# Changes to a nanobody directed at a Flavobacteriales DUF1801 protein

The target is a DUF1801 domain-containing protein from Flavobacteriales.

Target sequence: MHILHELILKIMPDAQLWFLDGKNNEGKIISNPNIGYGLLNLHYTGGKTKAFYQIGMSANTGGISLYIMGIKDKAYLAQTFARQLGKANVSGYCIHFKSLKDLNMTVLEEIIRFGSGPK

Starting nanobody (VHH), numbered sequentially along the chain: QVQLVESGGGLVQAGGSLRLSCAASGRIPSNYAYGWFRQAQGKEREFVATIRGPGGRTYYTNSVKGRFTISRDDATNTVYLQMNSLKPEDTAIYYCAALSPYSGPFRYFEIFYLYWGQGTQVTVSS

Co-folded model of the target and the binder:
């Protein structure tokens, strides 16, 4: 988490930070906390938009999830990066891995740079 | 090819019950979460309920708590939504969807669900 956080900030030094505690409207914990970086508008079915982060991450006992938001094609991350990335599960907007040691760090940097820009 | 097919929709009087089924085919891993969303005429699609993988915890939007129950049968790859005490405002097309276990923070967000069914109509008359 710490090393990944610093890498993201190196790539996105002026990014808006998000701190989501994982609670629903009733204060019930429904997910792990997550940290977000940057700002974009998500486009939902029916034309609704919502401000959200460009890149997010969370940790649990199973590892670290990295979220790359704003991608039009849900297959894009897997098709473009998964073979080169190393030991990770890539599906939709999510990259899940147990340790940074399992990853090709050059490819991970490429993913973060991709996530930080227009998509 | 992964497919989700909903069934069990129909017309029911207020106060009645329906049970929706969602048959999952193809290669959806058993640790995926499943959710139900609904879309009423002229409104945005909204989250209804989700169930995590095996032994799975359930979550509901407030308007259906105590009336709707989501469940899953992993032996048959089928997800259910038991809808009791139905109200006219429950009238909608109901969609089944599947979510990666690694997208847990986003179980309420339709855009994170990878696979979707075509929907089944539920109509509740007074």
């Amino acid at each position: 988490m710490h090393i990944l956080h610093e890498l993201i900030l190196k790539i996105m030094p002026d990014a808006q930070l998000w701190f989501l505690d994982g609670k629903n409207n009733e204060g019930k914990i429904i997910s792990n906390p997550n940290i977000g970086y940057g700002l974009l508008n998500l486009h939902y079915t029916g034309g609704k938009t919502k401000a959200f982060y460009q890149i997010g991450m969370s940790a649990n006992t199973g590892g670290i999830s990295l979220y790359i938001m704003g991608i039009k094609d849900k297959a894009y991350l897997a098709q473009t990066f998964a073979r080169q990335l190393g030991k990770a599960n890539v599906s939709g907007y999510c990259i899940h891995f147990k340790s940074l040691k399992d990853l090709n760090m050059t490819v991970l940097e490429e993913i973060i740079r991709f996530g930080s820009g227009p998509k | 090819q992964v497919q989700l097919v909903e069934s069990g929709g129909g017309l029911v009087q207020a106060g009645g019950s329906l049970r929706l089924s969602c048959a999952a085919s193809g290669r959806i891993p058993s640790n995926y979460a499943y959710g139900w969303f609904r879309q009423a005429q002229g409104k945005e699609r909204e989250f209804v309920a989700t169930i995590r993988g095996p032994g799975g915890r359930t979550y509901y939007t407030n308007s259906v708590k105590g009336r709707f129950t989501i469940s899953r049968d992993d032996a048959t790859n089928t997800v259910y939504l038991q809808m009791n005490s139905l109200k006219p405002e429950d009238t909608a097309i109901y969609y089944c969807a599947a979510l990666s276990p690694y997208s847990g923070p986003f179980r309420y967000f339709e855009i994170f669900y990878l696979y979707w069914g075509q929907g089944t109509q539920v109509t509740v008359s007074s």

All structures and binding effects described here are computed, not measured in the laboratory.

## P105M+F109W

Both changes lie in the binder's CDR3 loop, where Pro105 rests against target Ser31 and Tyr67, and Phe109 against target Phe52. In the presence of P105M+F109W, predicted binding to the target is enhanced, and this mutant becomes the parent sequence for subsequent changes.

Met105 keeps target Tyr67 and trades Ser31 for Asn34, while Trp109 spans target Leu42, Lys50 and Phe52. The larger indole plausibly buries more nonpolar surface, although the effects of the two changes cannot be separated.

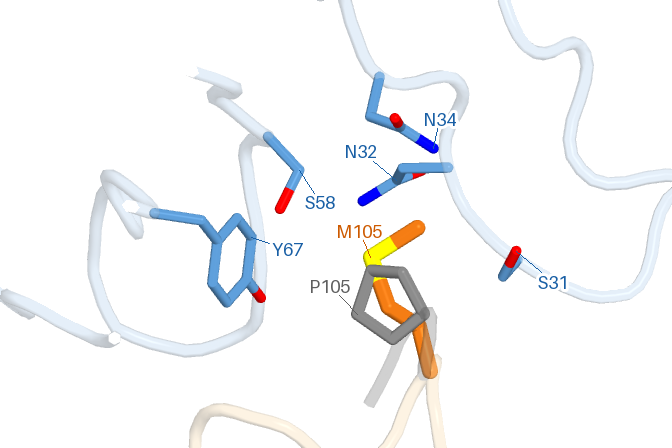
P105M beside target Ser31, Asn34 and Tyr67, with the old side chain in gray, the new one in orange and target residues in blue. Dashes in these pictures mark polar contacts in a single prediction; the text counts only contacts that most of the models share.

## S103G

Ser103, in CDR3, only grazes target Tyr67 and Cys94. S103G seems to diminish computed affinity, and the parent sequence is kept.

Gly103 retains just a faint contact with target Cys94. So small a loss hardly explains the result; glycine may make the loop more flexible and costlier to order.

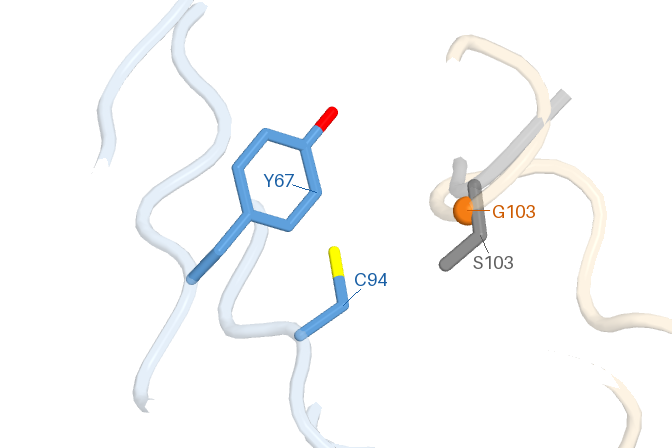
S103G with target Tyr67 and Cys94.

## M105Q

The CDR3 residue Met105 lies against target Asn34 and Tyr67. M105Q, compared with the parent sequence, is predicted to enhance affinity for the target and is carried forward.

Gln105 packs against target Ser31 and Tyr67 and hydrogen-bonds to Asn34, Ser58 and Tyr67. Glutamine has about the reach of methionine but ends in an amide that both donates and accepts hydrogen bonds, which probably suits this polar patch better.

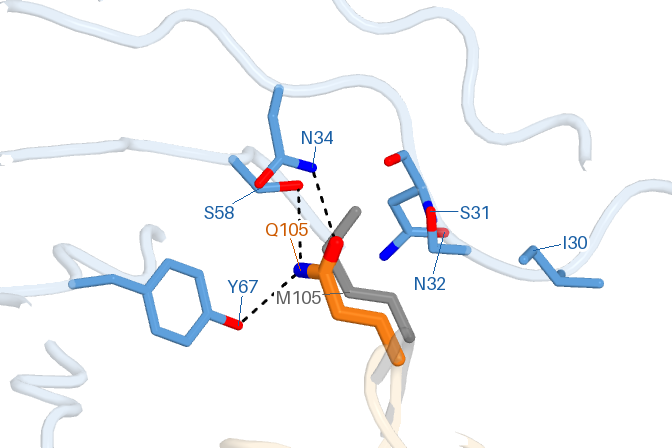
M105Q among target Ser31, Asn34, Ser58 and Tyr67.

## S100D+Y102F+R107I+F112P

In CDR3, Ser100 hydrogen-bonds to target Ser91, and Tyr102 lies on target Asn89 and His96 while its backbone bonds to Tyr67. Binder Arg107 brushes target Ile30, and binder Phe112 covers target Tyr67, Met69 and Tyr93. The net prediction for this mutant is much poorer binding, and it is dropped.

Phe102 preserves the tyrosine's contacts and Ile107 settles on target Ile30. However, Asp100 lacks the serine's hydrogen bond, Pro112 reaches only target Tyr93, and binder Gln105 loses its bonds to target Asn34 and Ser58. Proline may distort the loop as well as remove an aromatic ring, but its effect is not isolated.

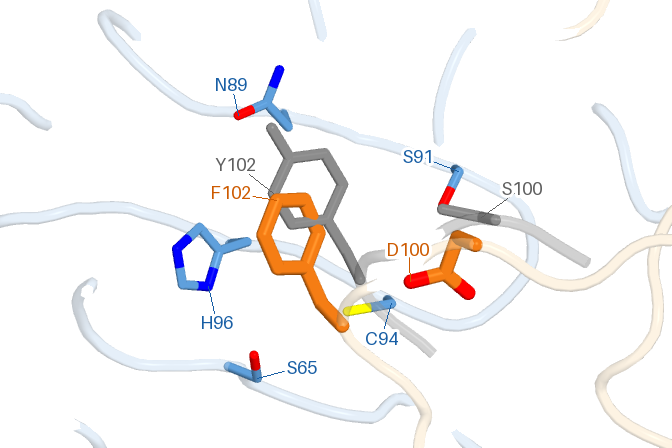
Y102F and S100D near target Asn89, Ser91, Cys94 and His96.

## Y102L

Here binder Tyr102, with its ring on target Asn89 and His96 and its backbone bonded to Tyr67, changes alone. With Y102L present, modelled binding appears diminished, so the parent sequence stands.

Leu102 contacts target Asn89, Val90, Ser91 and Cys94, but the backbone bond is gone and the binder shifts. New contacts form elsewhere, yet binder Gln105 loses its bonds to target Asn34 and Ser58. A branched side chain apparently seats the loop differently from a flat ring.

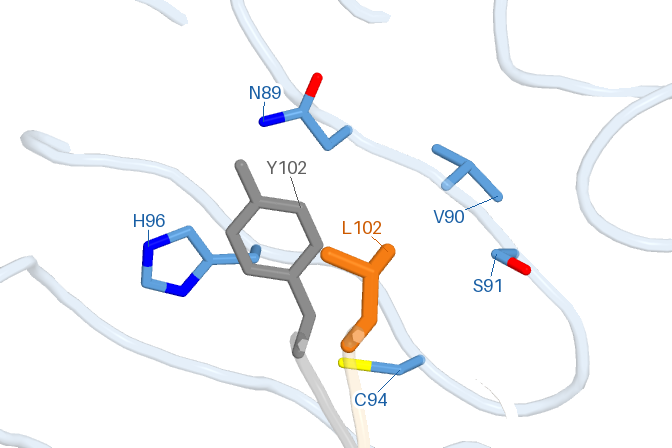
Y102L with target Asn89, Val90, Ser91, Cys94 and His96.

## Y32I+R107P+E110D+L114E

Tyr32 in CDR1 and Arg107 in CDR3 lightly touch target Ser91 and Ile30, respectively. Further along CDR3, Glu110 leans on target Tyr44 and hydrogen-bonds to the side chain and backbone of Thr45, while Leu114 meets target Lys74. The combination seems to diminish predicted affinity sharply and is not retained.

Ile32 has no stable target contact, and Pro107 remains peripheral. Asp110 keeps target Tyr44 but loses Thr45, probably because it is a methylene shorter. Glu114 gains hydrogen bonds to target Ser91 and the Gly92 backbone, which evidently do not offset the combined losses.

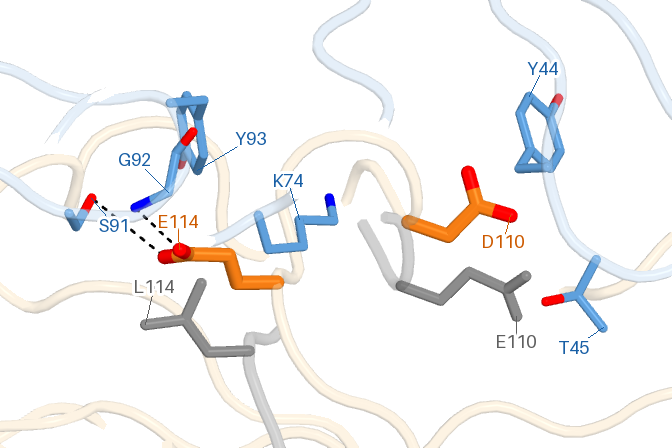
L114E and E110D with target Tyr44, Thr45, Lys74, Ser91, Gly92 and Tyr93.

## Q105E+F106W+R107K+L114F

Within CDR3, Gln105 bonds to target Asn34, Ser58 and Tyr67, and Phe106 sits on target Phe52 and Tyr67. Binder Arg107 skims target Ile30, and binder Leu114 adjoins target Lys74. Relative to the parent sequence, this mutant is predicted to reduce affinity greatly, and it is discarded.

No reliable bound arrangement emerges, so new contacts cannot be assigned. A charge at position 105 and extra bulk at 106 are possible causes.

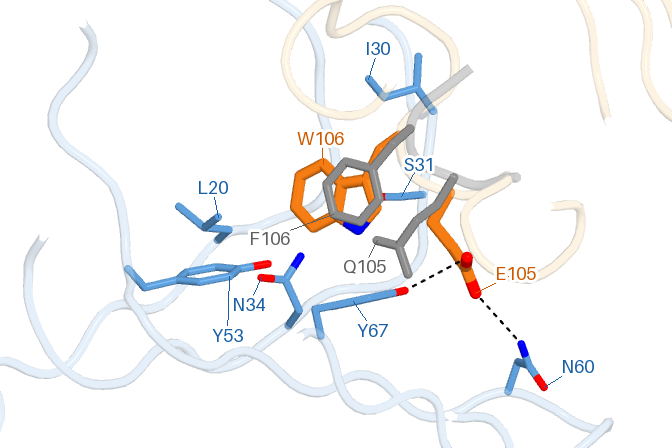
Q105E and F106W with target Ser31, Asn34, Tyr53 and Tyr67.

## S100Y+Y102F

Binder Ser100 hydrogen-bonds to target Ser91, close to where binder Tyr102 meets target Asn89 and His96. The computed verdict on S100Y+Y102F is far poorer binding, leaving the parent sequence in place.

The binder cannot be placed on the target with confidence. Because Phe102 keeps the tyrosine's contacts in an earlier mutant, crowding by Tyr100 is a reasonable suspicion, though neither change is tested alone.

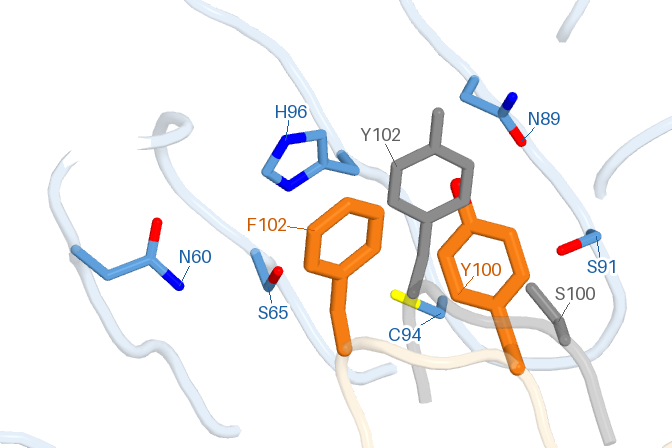
Y102F and S100Y with target Asn89, Ser91, Cys94 and His96.

## Y102H+Q105A+F106I+Y108D

Along CDR3, Tyr102 contacts target Asn89 and His96, Gln105 the polar patch around target Asn34, Phe106 target Phe52 and Tyr67, and Tyr108 target Ile30. In the presence of these changes, predicted binding is diminished, and none is kept.

His102 and Asp108 retain their predecessors' packing partners. Ala105 cannot make the amide's hydrogen bonds, Ile106 leaves the target's aromatic rings, and binder residues 111, 113 and 114 lose contacts with target Lys74. Any of these losses could contribute.

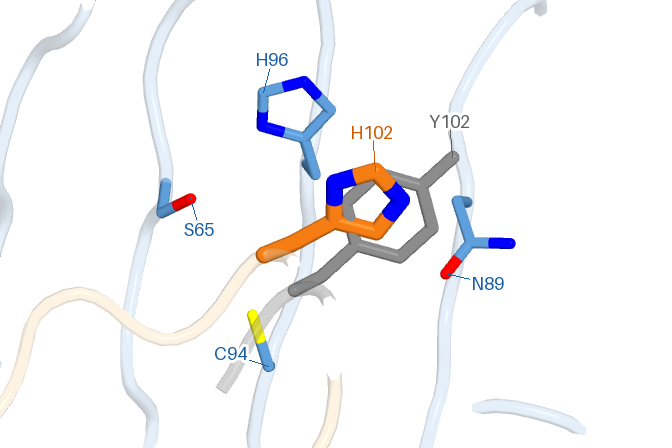
Y102H beside target Ser65, Asn89, Cys94 and His96.

## F106I+E110H+I111M+Y113Q

In CDR3, Phe106 lies on target Phe52 and Tyr67, Glu110 bonds to target Thr45, and Ile111 fits against target Leu42 and Tyr44. The backbones of binder Ile111 and Tyr113 hydrogen-bond to target Lys74. Together the changes seem to lower modelled affinity severely, and the parent sequence is retained.

The binder is repositioned, with His110 bonding to target Lys50 and Met111 lying across target Leu42, Lys50 and Phe52. Ile106 lacks the former aromatic packing, and neither Met111 nor Gln113 bonds to target Lys74. The replacement contacts are presumably worth less than those surrendered.

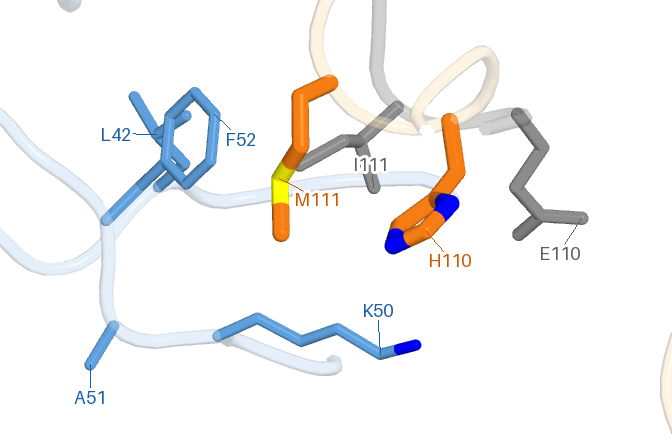
I111M and E110H near target Leu42, Lys50 and Phe52, with the parent binder superimposed on the new pose.

## Q105G+W109L

Binder Gln105 bonds to target Asn34, Ser58 and Tyr67, and binder Trp109 covers target Leu42, Lys50 and Phe52. This CDR3 pair of changes, compared with the parent sequence, is predicted to reduce affinity and is set aside.

Gly105 and Leu109 make only glancing contacts, and binder Phe106 and Phe112 lose target Phe52 and Tyr93, respectively. The larger side chains may therefore help position their neighbors as well as supply contacts of their own.

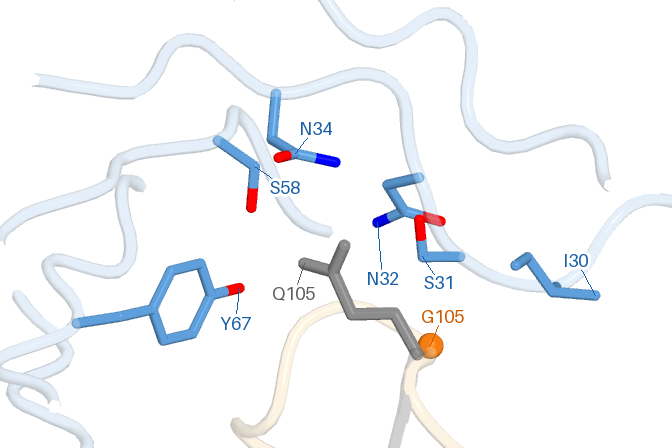
Q105G among target Ser31, Asn34, Ser58 and Tyr67.

## E110D+I111L+Y113R+L114W

Late in CDR3, Glu110 engages target Tyr44 and Thr45, Ile111 contacts target Leu42, Tyr44 and Lys74, and Tyr113 and Leu114 also meet that lysine. The overall prediction is much poorer binding, and the mutant goes no further.

The modelled complex is too uncertain for its contacts to explain this. Shortening the acid and placing an arginine near target Lys74 are plausible liabilities.

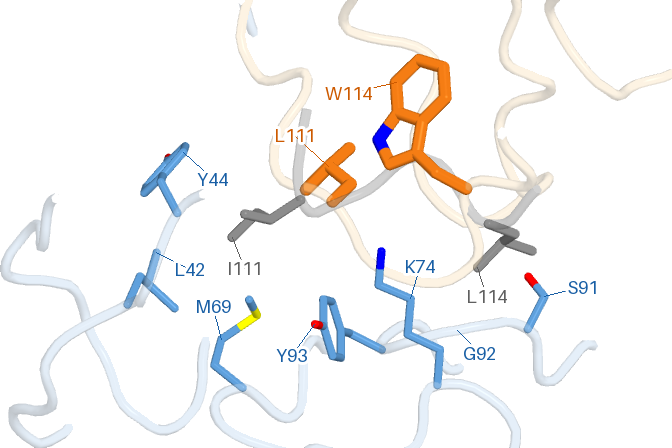
I111L and L114W, overlaid on the parent pose, with target Leu42, Tyr44, Lys74 and Tyr93.

## I111V

Binder Ile111 packs against target Leu42 and Tyr44 and bonds through its backbone to Lys74. In the presence of I111V, computed binding appears essentially unaffected, and the parent sequence is unchanged.

Val111 gives up target Leu42 but keeps Tyr44 and the bond to Lys74. A smaller β-branched side chain thus seems sufficient at this point in CDR3.

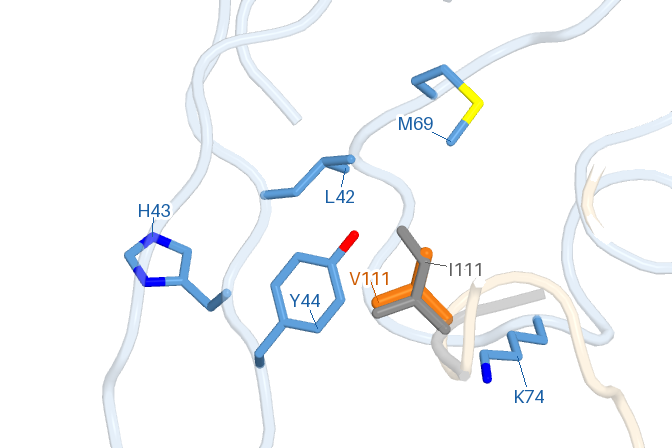
I111V with target Leu42, Tyr44, Met69 and Lys74.

## Y102I

This CDR3 change replaces Tyr102, whose ring rests on target Asn89 and His96 and whose backbone bonds to Tyr67. Y102I seems to diminish predicted affinity and is not adopted.

Ile102 touches target Asn89, Val90, Ser91, Cys94 and His96 but, like leucine, forfeits the backbone bond. Binder Gln105 also loses target Asn34, and binder Phe106 loses target Phe52. Broader local packing again appears to come at the expense of the rest of the loop.

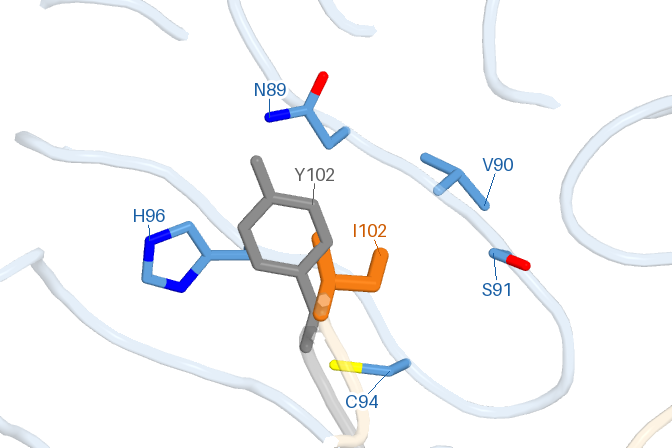
Y102I beside target Asn89, Val90, Ser91, Cys94 and His96.

## Y32K

Tyr32, in CDR1, makes only marginal contact with target Ser91. Y32K, compared with the parent sequence, is predicted to reduce affinity greatly, so the tyrosine stays.

Lys32 finds no lasting partner on the target. Binder Glu110 comes off target Tyr44, and binder Ile111 and Tyr113 lose their backbone bonds to target Lys74. These indirect effects suggest that the tyrosine supports the conformation of CDR3.

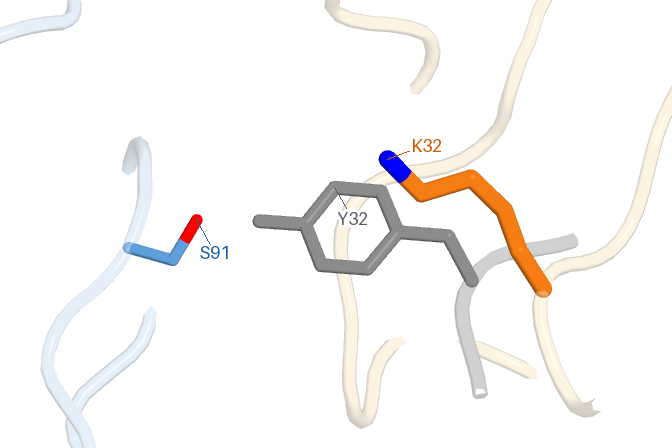
Y32K with target Ser91.

## A33Y+Y34R+S100D+I111V

Ala33 and Tyr34, in CDR1, have no persistent target contact. In CDR3, Ser100 bonds to target Ser91, and Ile111 contacts target Leu42, Tyr44 and Lys74. The net prediction is improved binding, and this mutant becomes the parent sequence.

Tyr33 and Arg34 likewise stay off the target. Asp100 packs against target Ser91, and Val111 contacts target Leu42 while keeping the Lys74 bond. Elsewhere, binder Tyr32 and Tyr102 gain hydrogen bonds to target Ser91 and Asn89, respectively, and binder Phe112 reaches target Phe52. Since I111V is about neutral alone, the gain probably involves the other changes, perhaps through adjusted packing between CDR1 and CDR3.

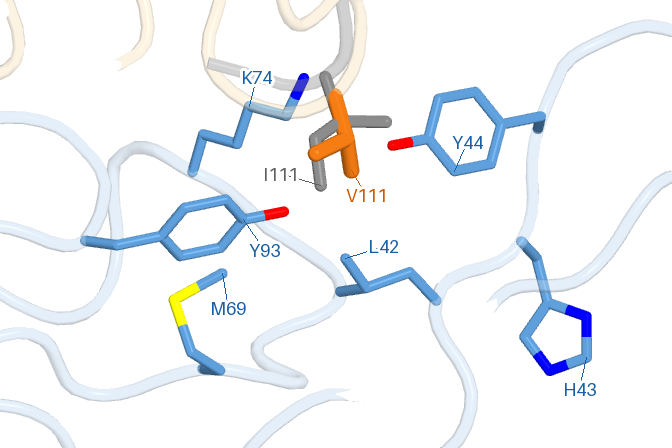
I111V among target Leu42, Tyr44, Lys74 and Tyr93.

## Y32I+D100S+Q105P+V111I

Binder Tyr32 and Asp100 both contact target Ser91, binder Gln105 bonds to target Asn34, Ser58 and Tyr67, and binder Val111 meets target Leu42 and Lys74. With these changes present, predicted binding is greatly diminished, and the parent sequence is kept.

No dependable pose is obtained. Three changes restore starting residues, including a proline that cannot reproduce the glutamine's hydrogen bonds. Removing Tyr32 may add to the cost, as Y32K suggests, but the contributions are unresolved.

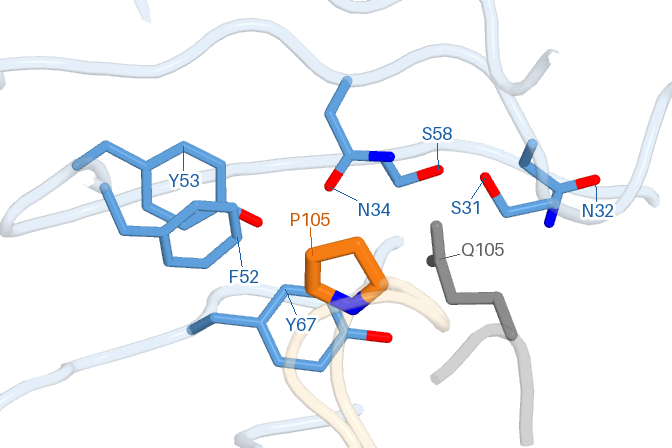
Q105P, overlaid on the parent pose, with target Ser31, Asn34, Ser58 and Tyr67.

## A33Y+Y34R+S100D+P105Q+F109W+I111V

The best design overall carries these six changes. It has a confidently modelled interface and is predicted to bind far better than the starting nanobody.

Final sequence: QVQLVESGGGLVQAGGSLRLSCAASGRIPSNYYRGWFRQAQGKEREFVATIRGPGGRTYYTNSVKGRFTISRDDATNTVYLQMNSLKPEDTAIYYCAALDPYSGQFRYWEVFYLYWGQGTQVTVSS

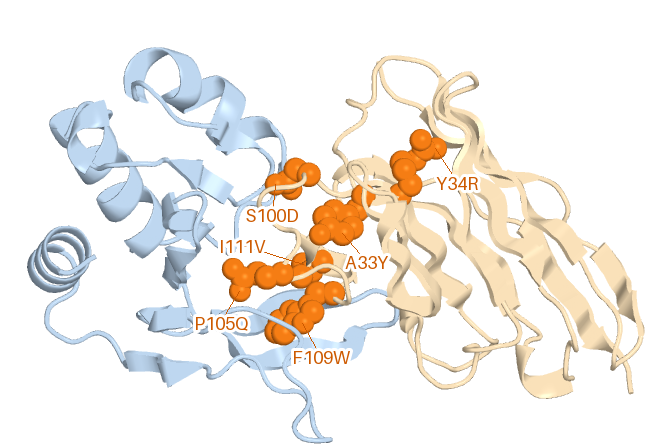
The final complex, with the target in pale blue, the binder in pale orange and side chains that differ from the start as orange spheres.

## What the predictions favor

The predictions favor an interface carried by CDR3, with glutamine at binder position 105 offering a neutral amide to target Asn34, Ser58 and Tyr67. Tyrosine is preferred to leucine or isoleucine at binder position 102, against target Asn89 and His96. Aromatic residues at binder positions 106, 109 and 112 gather around target Phe52 and extend to Leu42, Tyr67, Met69 and Tyr93, while glutamate at binder position 110 reaches target Thr45. Support for these last four choices comes only from combined changes.

Binder position 111 accepts valine or isoleucine, with the backbone there and at 113 bonded to target Lys74. Residues with little direct contact also matter: the predictions favor keeping binder Tyr32 and Ser103, and introducing Tyr33, Arg34, Asp100 and Val111 as a set. They disfavor lysine at binder position 32, glycine at 103, loss of the amide at 105, and combinations that strip aromatic packing from CDR3 or detach it from target Thr45 and Lys74.